# A nanobody at the helical face of archaeal Cas2

The starting design is a nanobody that sets its CDR2 against the helices of an archaeal CRISPR-associated endoribonuclease, Cas2, and its CDR3 along a neighbouring loop. All structures and effects here are predicted, not measured.

Target: MVKDLRYLVIYDVTDDNLRNKVSELLKDYGLQRIQYSAFIGQLRRDKLKSLTVDLKKLIREAVENVQLYPICDTCFKGRTEVGKPKRYELVEDKPRIAYI

Starting design: QVQLVESGGGLVQAGGSLRLSCAASGFTSSSLSIAWFRRAPGKEREFVAFIFAHFDRTTYTDSVKGRFTISRDHAKNTVSLQMNSLRPEDTAVYYCAKLSPDGGYSFDYWGQGTRVTVSA

Co-folded model of the target and the binder:
Amino acid sequence: MVKDLRYLVIYDVTDDNLRNKVSELLKDYGLQRIQYSAFIGQLRRDKLKSLTVDLKKLIREAVENVQLYPICDTCFKGRTEVGKPKRYELVEDKPRIAYI
Amino acid sequence: QVQLVESGGGLVQAGGSLRLSCAASGFTSSSLSIAWFRRAPGKEREFVAFIFAHFDRTTYTDSVKGRFTISRDHAKNTVSLQMNSLRPEDTAVYYCAKLSPDGGYSFDYWGQGTRVTVSA
Repeated sequence: MVKDLRYLVIYDVTDDNLRNKVSELLKDYGLQRIQYSAFIGQLRRDKLKSLTVDLKKLIREAVENVQLYPICDTCFKGRTEVGKPKRYELVEDKPRIAYI
Repeated sequence: QVQLVESGGGLVQAGGSLRLSCAASGFTSSSLSIAWFRRAPGKEREFVAFIFAHFDRTTYTDSVKGRFTISRDHAKNTVSLQMNSLRPEDTAVYYCAKLSPDGGYSFDYWGQGTRVTVSA
């Protein structure tokens, strides 16, 4: 069985064009924005590997930084949120890409 | 005016081929993340294929791997779905859709669809 882990992806990228490319890449992998420079979502192992390769191509040898943290389901459910929630709503008829 | 327009559908015998095209217009980006979905009669819409905006990456649902190929023509700003070795179960209306900036595999723009009928 293929196991998916939830990943928190955070980054510090100062160049506006590069930062947009990073965010668009993360969306292509099905991650959802939770802060200006933070995304979360489930990734199969093969997708995590390809995402890492793609991020290296975008960042190259710059001092910019992208970090990927696995978050277990129990830890995620136990999260605390302070302030107004920031959420992106999904359109109800939008299909999801199935894991393979 | 932002829109997606599918073309290339039709009637084909099993084992045959069709090439669908998705033309995108009115978008500010020259490269979009585009998926193909299909809806068979009496069934829910299902994912078929997806092409990333970057790096020529593609993803397919299992039932079409090896038979379908999604590709992009940057000069024409079109995304194509080459469908080979077609089977009657591939009969459906095929839609192209653009990945939303919201993430989470949300799609914010959809074409009207093109019908594909595969006869036994």

Numbering runs sequentially along each chain, without an antibody scheme. Target D28 sits at the centre, hydrogen bonded to binder S33 and the A53 backbone and flanked by binder F50 and F52. Binder F55 lies against target L25, D54, K57 and L58. In CDR3, G104 pairs backbones with target L31, while Y105 hydrogen bonds to the backbone of target D28, Y29 and G30.

## The D28 site and the CDR3 rim

S33R+F55H+Y105W scores far below the start. The model cannot place this variant with confidence, so only the old contacts can be read. The substitutions remove the hydroxyls that bond to target D28 and the adjoining backbone, and put a more polar ring beside target L25 and L58. Any of them could be responsible.

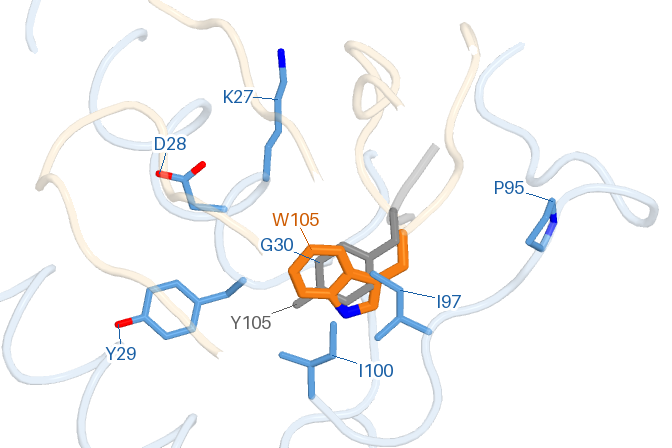
Y105W near target D28, Y29, G30 and I97, with the old side chain gray, the new one orange and target residues blue. Here and below, any dashes link polar atoms that lie close in one sampled model; the text counts only contacts that most of the models share.

D102Y is much less likely to bind than the start, by the model. The aspartate only grazes target Q32, R33 and K94, and the variant has no reliable pose. The contacts do not explain so large a drop.

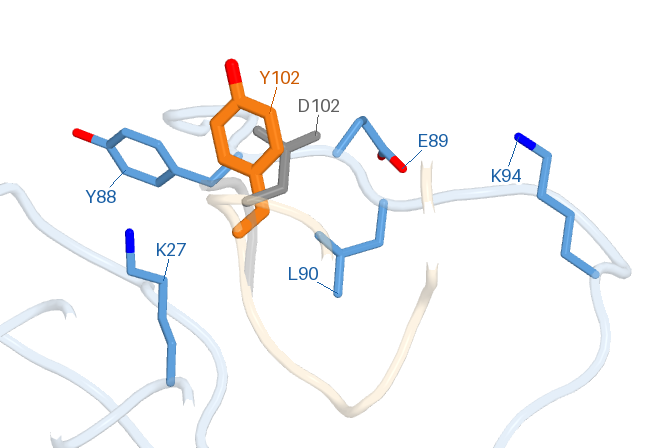
D102Y with target Y88, E89, L90 and K94.

The predicted effect of F107Y is strongly negative. This CDR3 phenylalanine makes only marginal contact with target P95, yet one added hydroxyl leaves the docking uncertain. Again, the contacts offer no explanation.

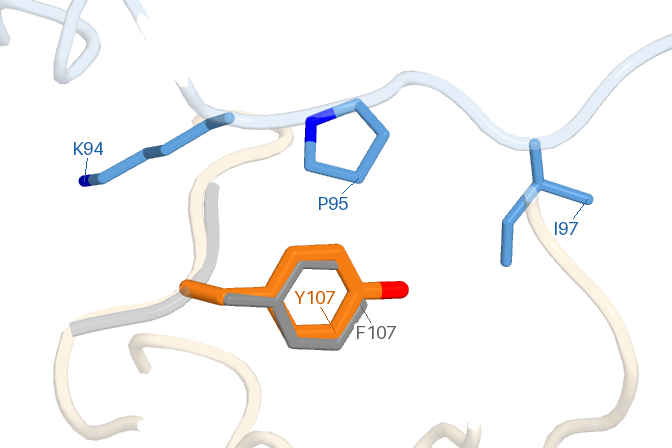
F107Y laid onto the starting pose, near target K94, P95 and I97.

## CDR2 against the helices

A53Y+R57N+D102Y scores below the start, with no dependable pose. Binder R57 originally forms a salt bridge with target D54 and a hydrogen bond to target Y29, and a neutral asparagine cannot keep the charge pair. Tyrosine at binder position 53 may also crowd target D28, though the separate effects are unresolved.

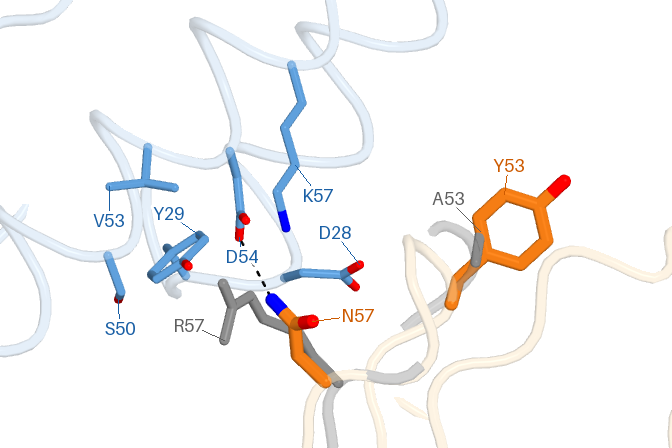
R57N and A53Y with target D28, Y29, S50 and D54.

F52I+F55W+F107V is predicted to bind far more weakly than the start, and its placement is uncertain. The replaced rings lie against target D28 and Y29, on the L25 and L58 patch, and near P95, respectively. All three positions stay hydrophobic, which suggests that shape matters at one or more of them.

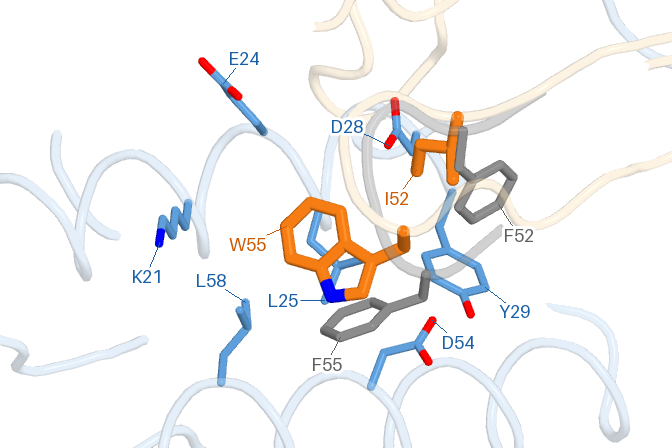
F55W and F52I laid onto the starting pose, near target L25, D28, Y29 and L58.

F52L alone also scores far below the start. The flat ring that rests on target D28 and Y29 becomes a branched side chain, and no convincing complex emerges. Leucine may fit this space poorly.

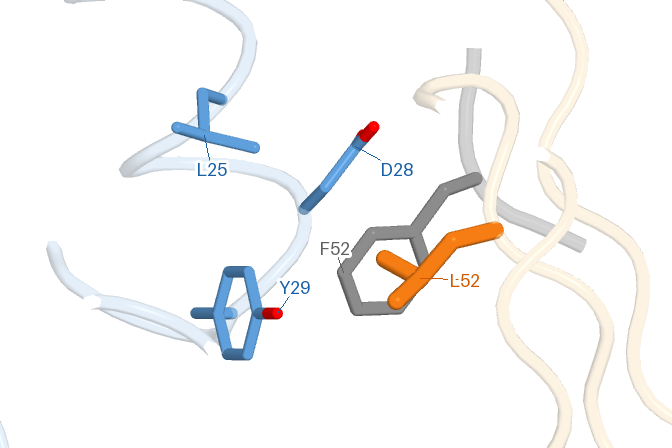
F52L beside target L25, D28 and Y29.

For R57L+G104A+S106G, the predicted effect is large and negative, and the pose is unresolved. Leucine cannot form the salt bridge to target D54, and alanine may disturb the backbone pairing with target L31. Binder S106 only brushes target K94, though glycine there could loosen CDR3. No single cause is isolated.

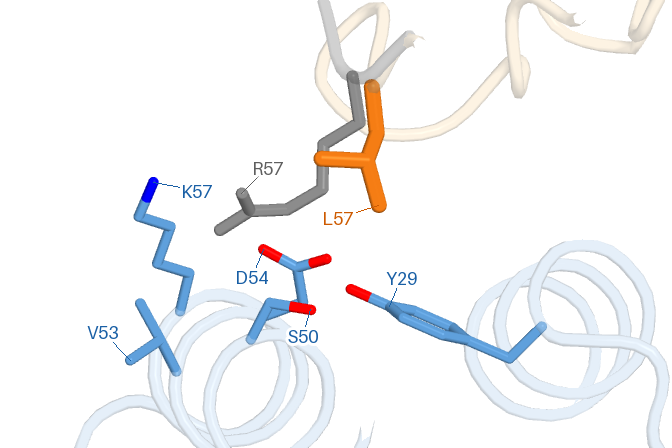
R57L laid onto the starting pose, near target Y29, S50, D54 and K57.

H54V is predicted to bind more tightly than the start and becomes the running best. Histidine leans on target K21, whereas valine settles against target E24 and L25 and its backbone hydrogen bonds to target D28. A compact nonpolar group plausibly suits this helix surface. Elsewhere, binder P101 and D102 gain backbone hydrogen bonds to target R33, and Y105 gains packing on target D28. In exchange, binder F50 loses its packing on D28, and binder F52 and R57 lose their contacts with target Y29.

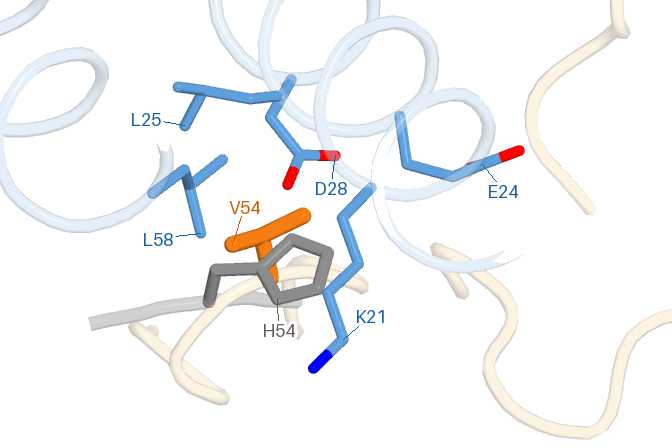
H54V among target K21, E24, L25 and D28.

## The central helix and the CDR3 turn

With V54 carried forward, S33F+F52I+G103N scores far below the running best and cannot be docked reliably. Phenylalanine cannot supply the serine's hydrogen bond to target D28, and isoleucine replaces a ring resting on that same aspartate. Binder G103 only skims target K27, L31 and Q32. Disruption around D28 is plausible, but is not tested separately.

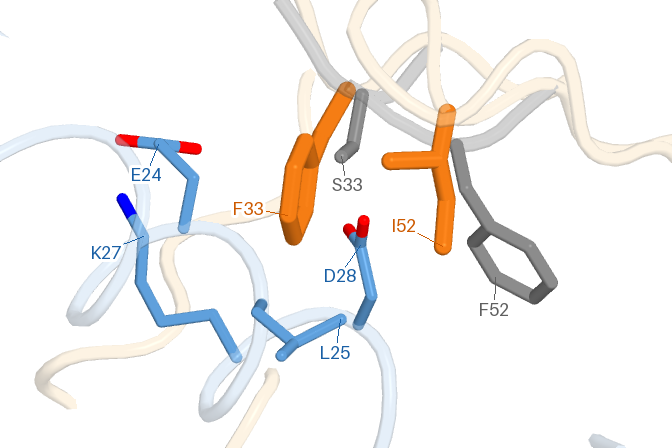
S33F and F52I laid onto the running best's pose, near target E24, K27 and D28.

G104L makes binding much less likely, by the model, and leaves no trustworthy pose. The glycine lies close enough to target L31 for their backbones to hydrogen bond. A leucine may obstruct that approach or disfavor the loop shape that permits it.

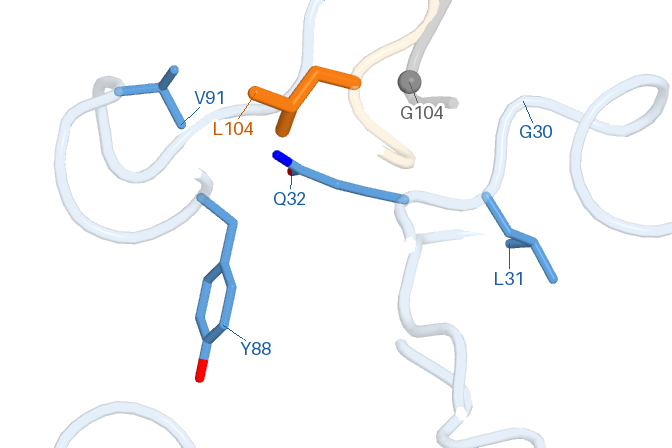
G104L laid onto the running best's pose, near target G30, L31 and Q32.

V54K has a strongly negative predicted effect, and the complex is no longer well defined. A long, charged side chain replaces the valine nestled against target E24 and L25. Although lysine could in principle pair with E24, it probably suits the leucine surface poorly and may be repelled by target K21.

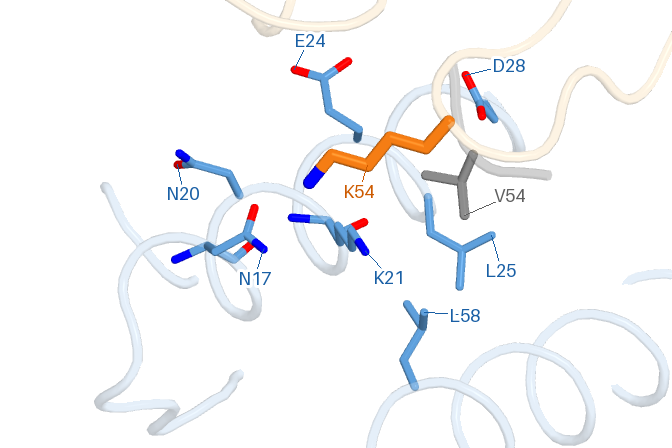
V54K laid onto the running best's pose, near target K21, E24 and L25.

G103R is predicted to bind far more weakly than the running best. The glycine's faint contacts with target K27, L31 and Q32 do not account for this, and the variant gives no firm pose to inspect. The turn may need glycine's flexibility or lack room for arginine.

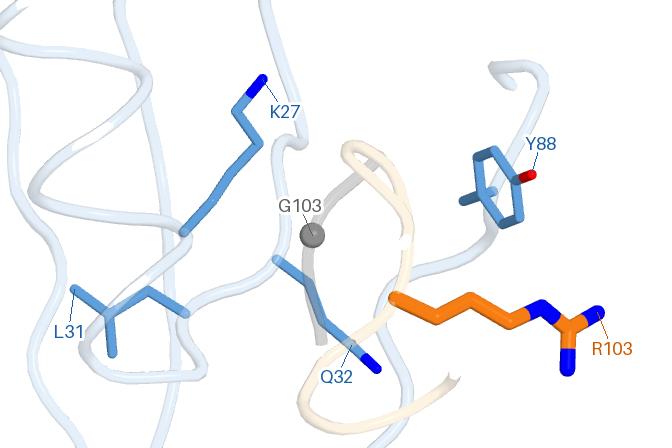
G103R with target K27, L31, Q32 and Y88.

## CDR1, CDR3 and the edges of the site

D102F scores about level with the running best and is not kept. The backbone hydrogen bond to target R33 survives, while a salt bridge with target R87 gives way to packing on R87 and Y88. Binder V54 gains contact with target L58, but binder F47, F50 and Y105 lose their packing on target I100. The gains and losses appear to cancel.

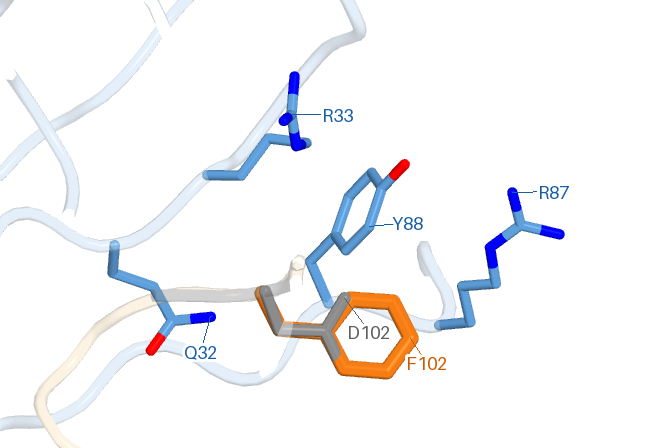
D102F beside target R33, R87 and Y88.

S31F+F52G+D102N scores far above the running best and replaces it, so all three substitutions carry forward. Binder S31 has no steady target contact, whereas F31 lies against target K21 and E24, probably covering the nonpolar stretches of their side chains. G52 scarcely reaches target D28, but binder F50 resumes packing there, so a ring at position 52 is dispensable in this combination. N102 keeps the backbone bond to target R33 and trades the R87 salt bridge for packing on target Y88. The backbone hydrogen bond from binder P101 moves from target R33 to K27. The new CDR1 contact may well help, but the credit cannot be divided.

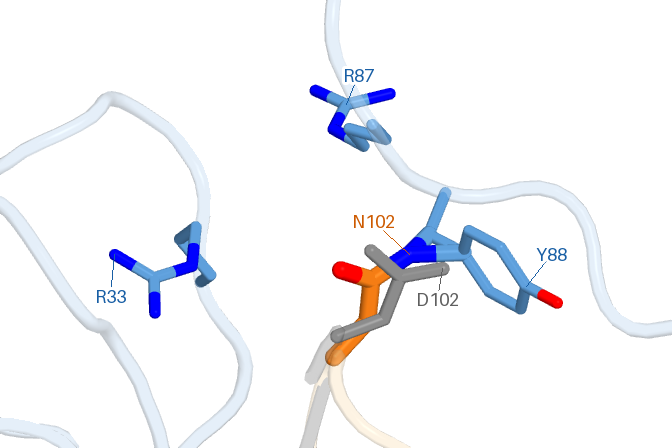
D102N beside target R33, R87 and Y88.

N102Y leaves predicted binding essentially unchanged, and N102 stays. Tyrosine retains the backbone bond to target R33 and the contact with Y88, and also reaches target E89. The same residue scores very poorly in the starting design, so its effect seems to depend on the surrounding sequence, perhaps on whether the R33 backbone pairing is already established.

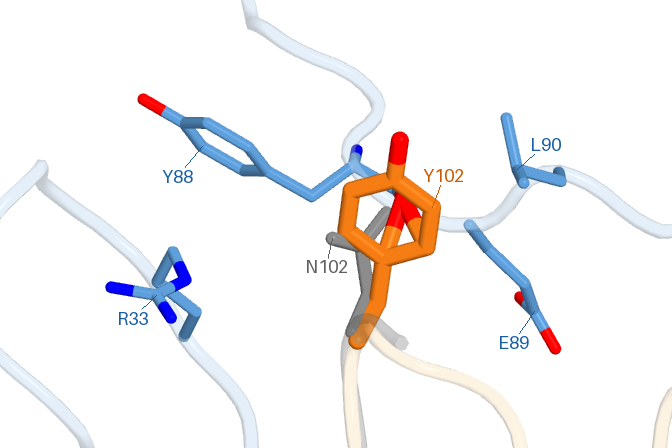
N102Y with target R33, Y88 and E89.

Y105G is less likely to bind than the running best, by the model, and is not kept. The tyrosine hydrogen bonds to the target D28 backbone and lies against target D28, Y29, G30, I97 and I100. Glycine retains only a light touch on G30 and I97, so the loss probably reflects both the missing ring and its hydroxyl.

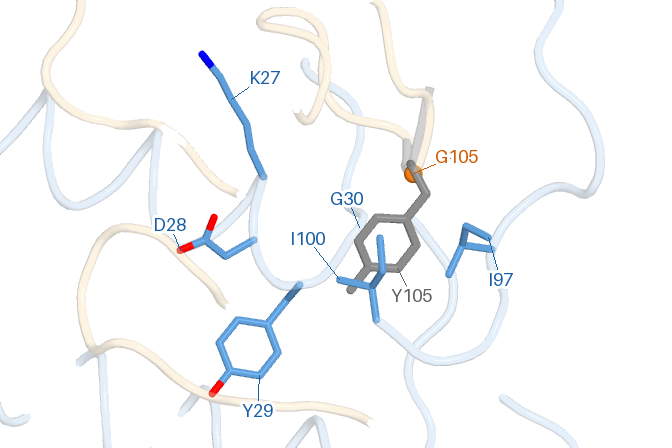
Y105G among target D28, Y29, G30, I97 and I100.

## The whole interface

The best design overall is S31F+F52G+H54V+D102N. It has a confidently modelled interface and is predicted to bind far more tightly than the start.

Final design: QVQLVESGGGLVQAGGSLRLSCAASGFTSSFLSIAWFRRAPGKEREFVAFIGAVFDRTTYTDSVKGRFTISRDHAKNTVSLQMNSLRPEDTAVYYCAKLSPNGGYSFDYWGQGTRVTVSA

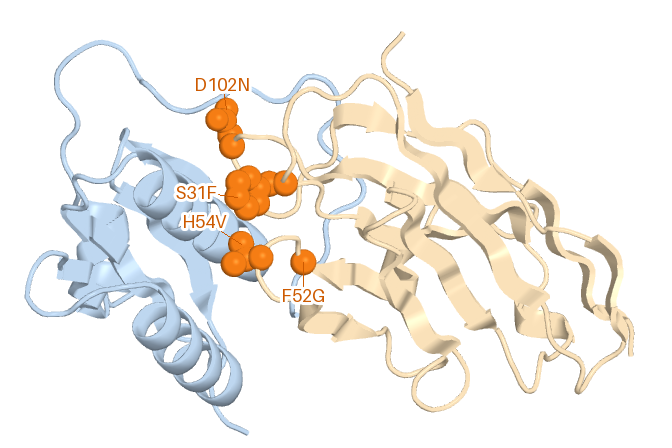
The final complex, with the target pale blue, the binder pale orange and side chains that differ from the start as orange spheres.

The predictions favor a binder that surrounds target D28 with hydrogen bonds, here from S33, Y105 and the backbones of A53 and V54, with F50 packed alongside. On the helices, they favor nonpolar cover: a compact valine at binder position 54 against target E24 and L25. The best design also has F31 over target K21 and E24, F55 on target L25 and L58, and R57 paired with target D54, although these positions and S33 are varied only in combinations.

In CDR3, the predictions favor glycines at 103 and 104, backbone pairing with target L31 and R33, and a tyrosine at 105 that spans from target D28 to I97 and I100. Binder position 102 accepts acidic, amide or aromatic side chains in designs where its backbone pairs with R33. The model disfavors lysine at binder position 54, leucine at 52, tyrosine at 107, bulky residues in the glycine turn and removal of the Y105 ring.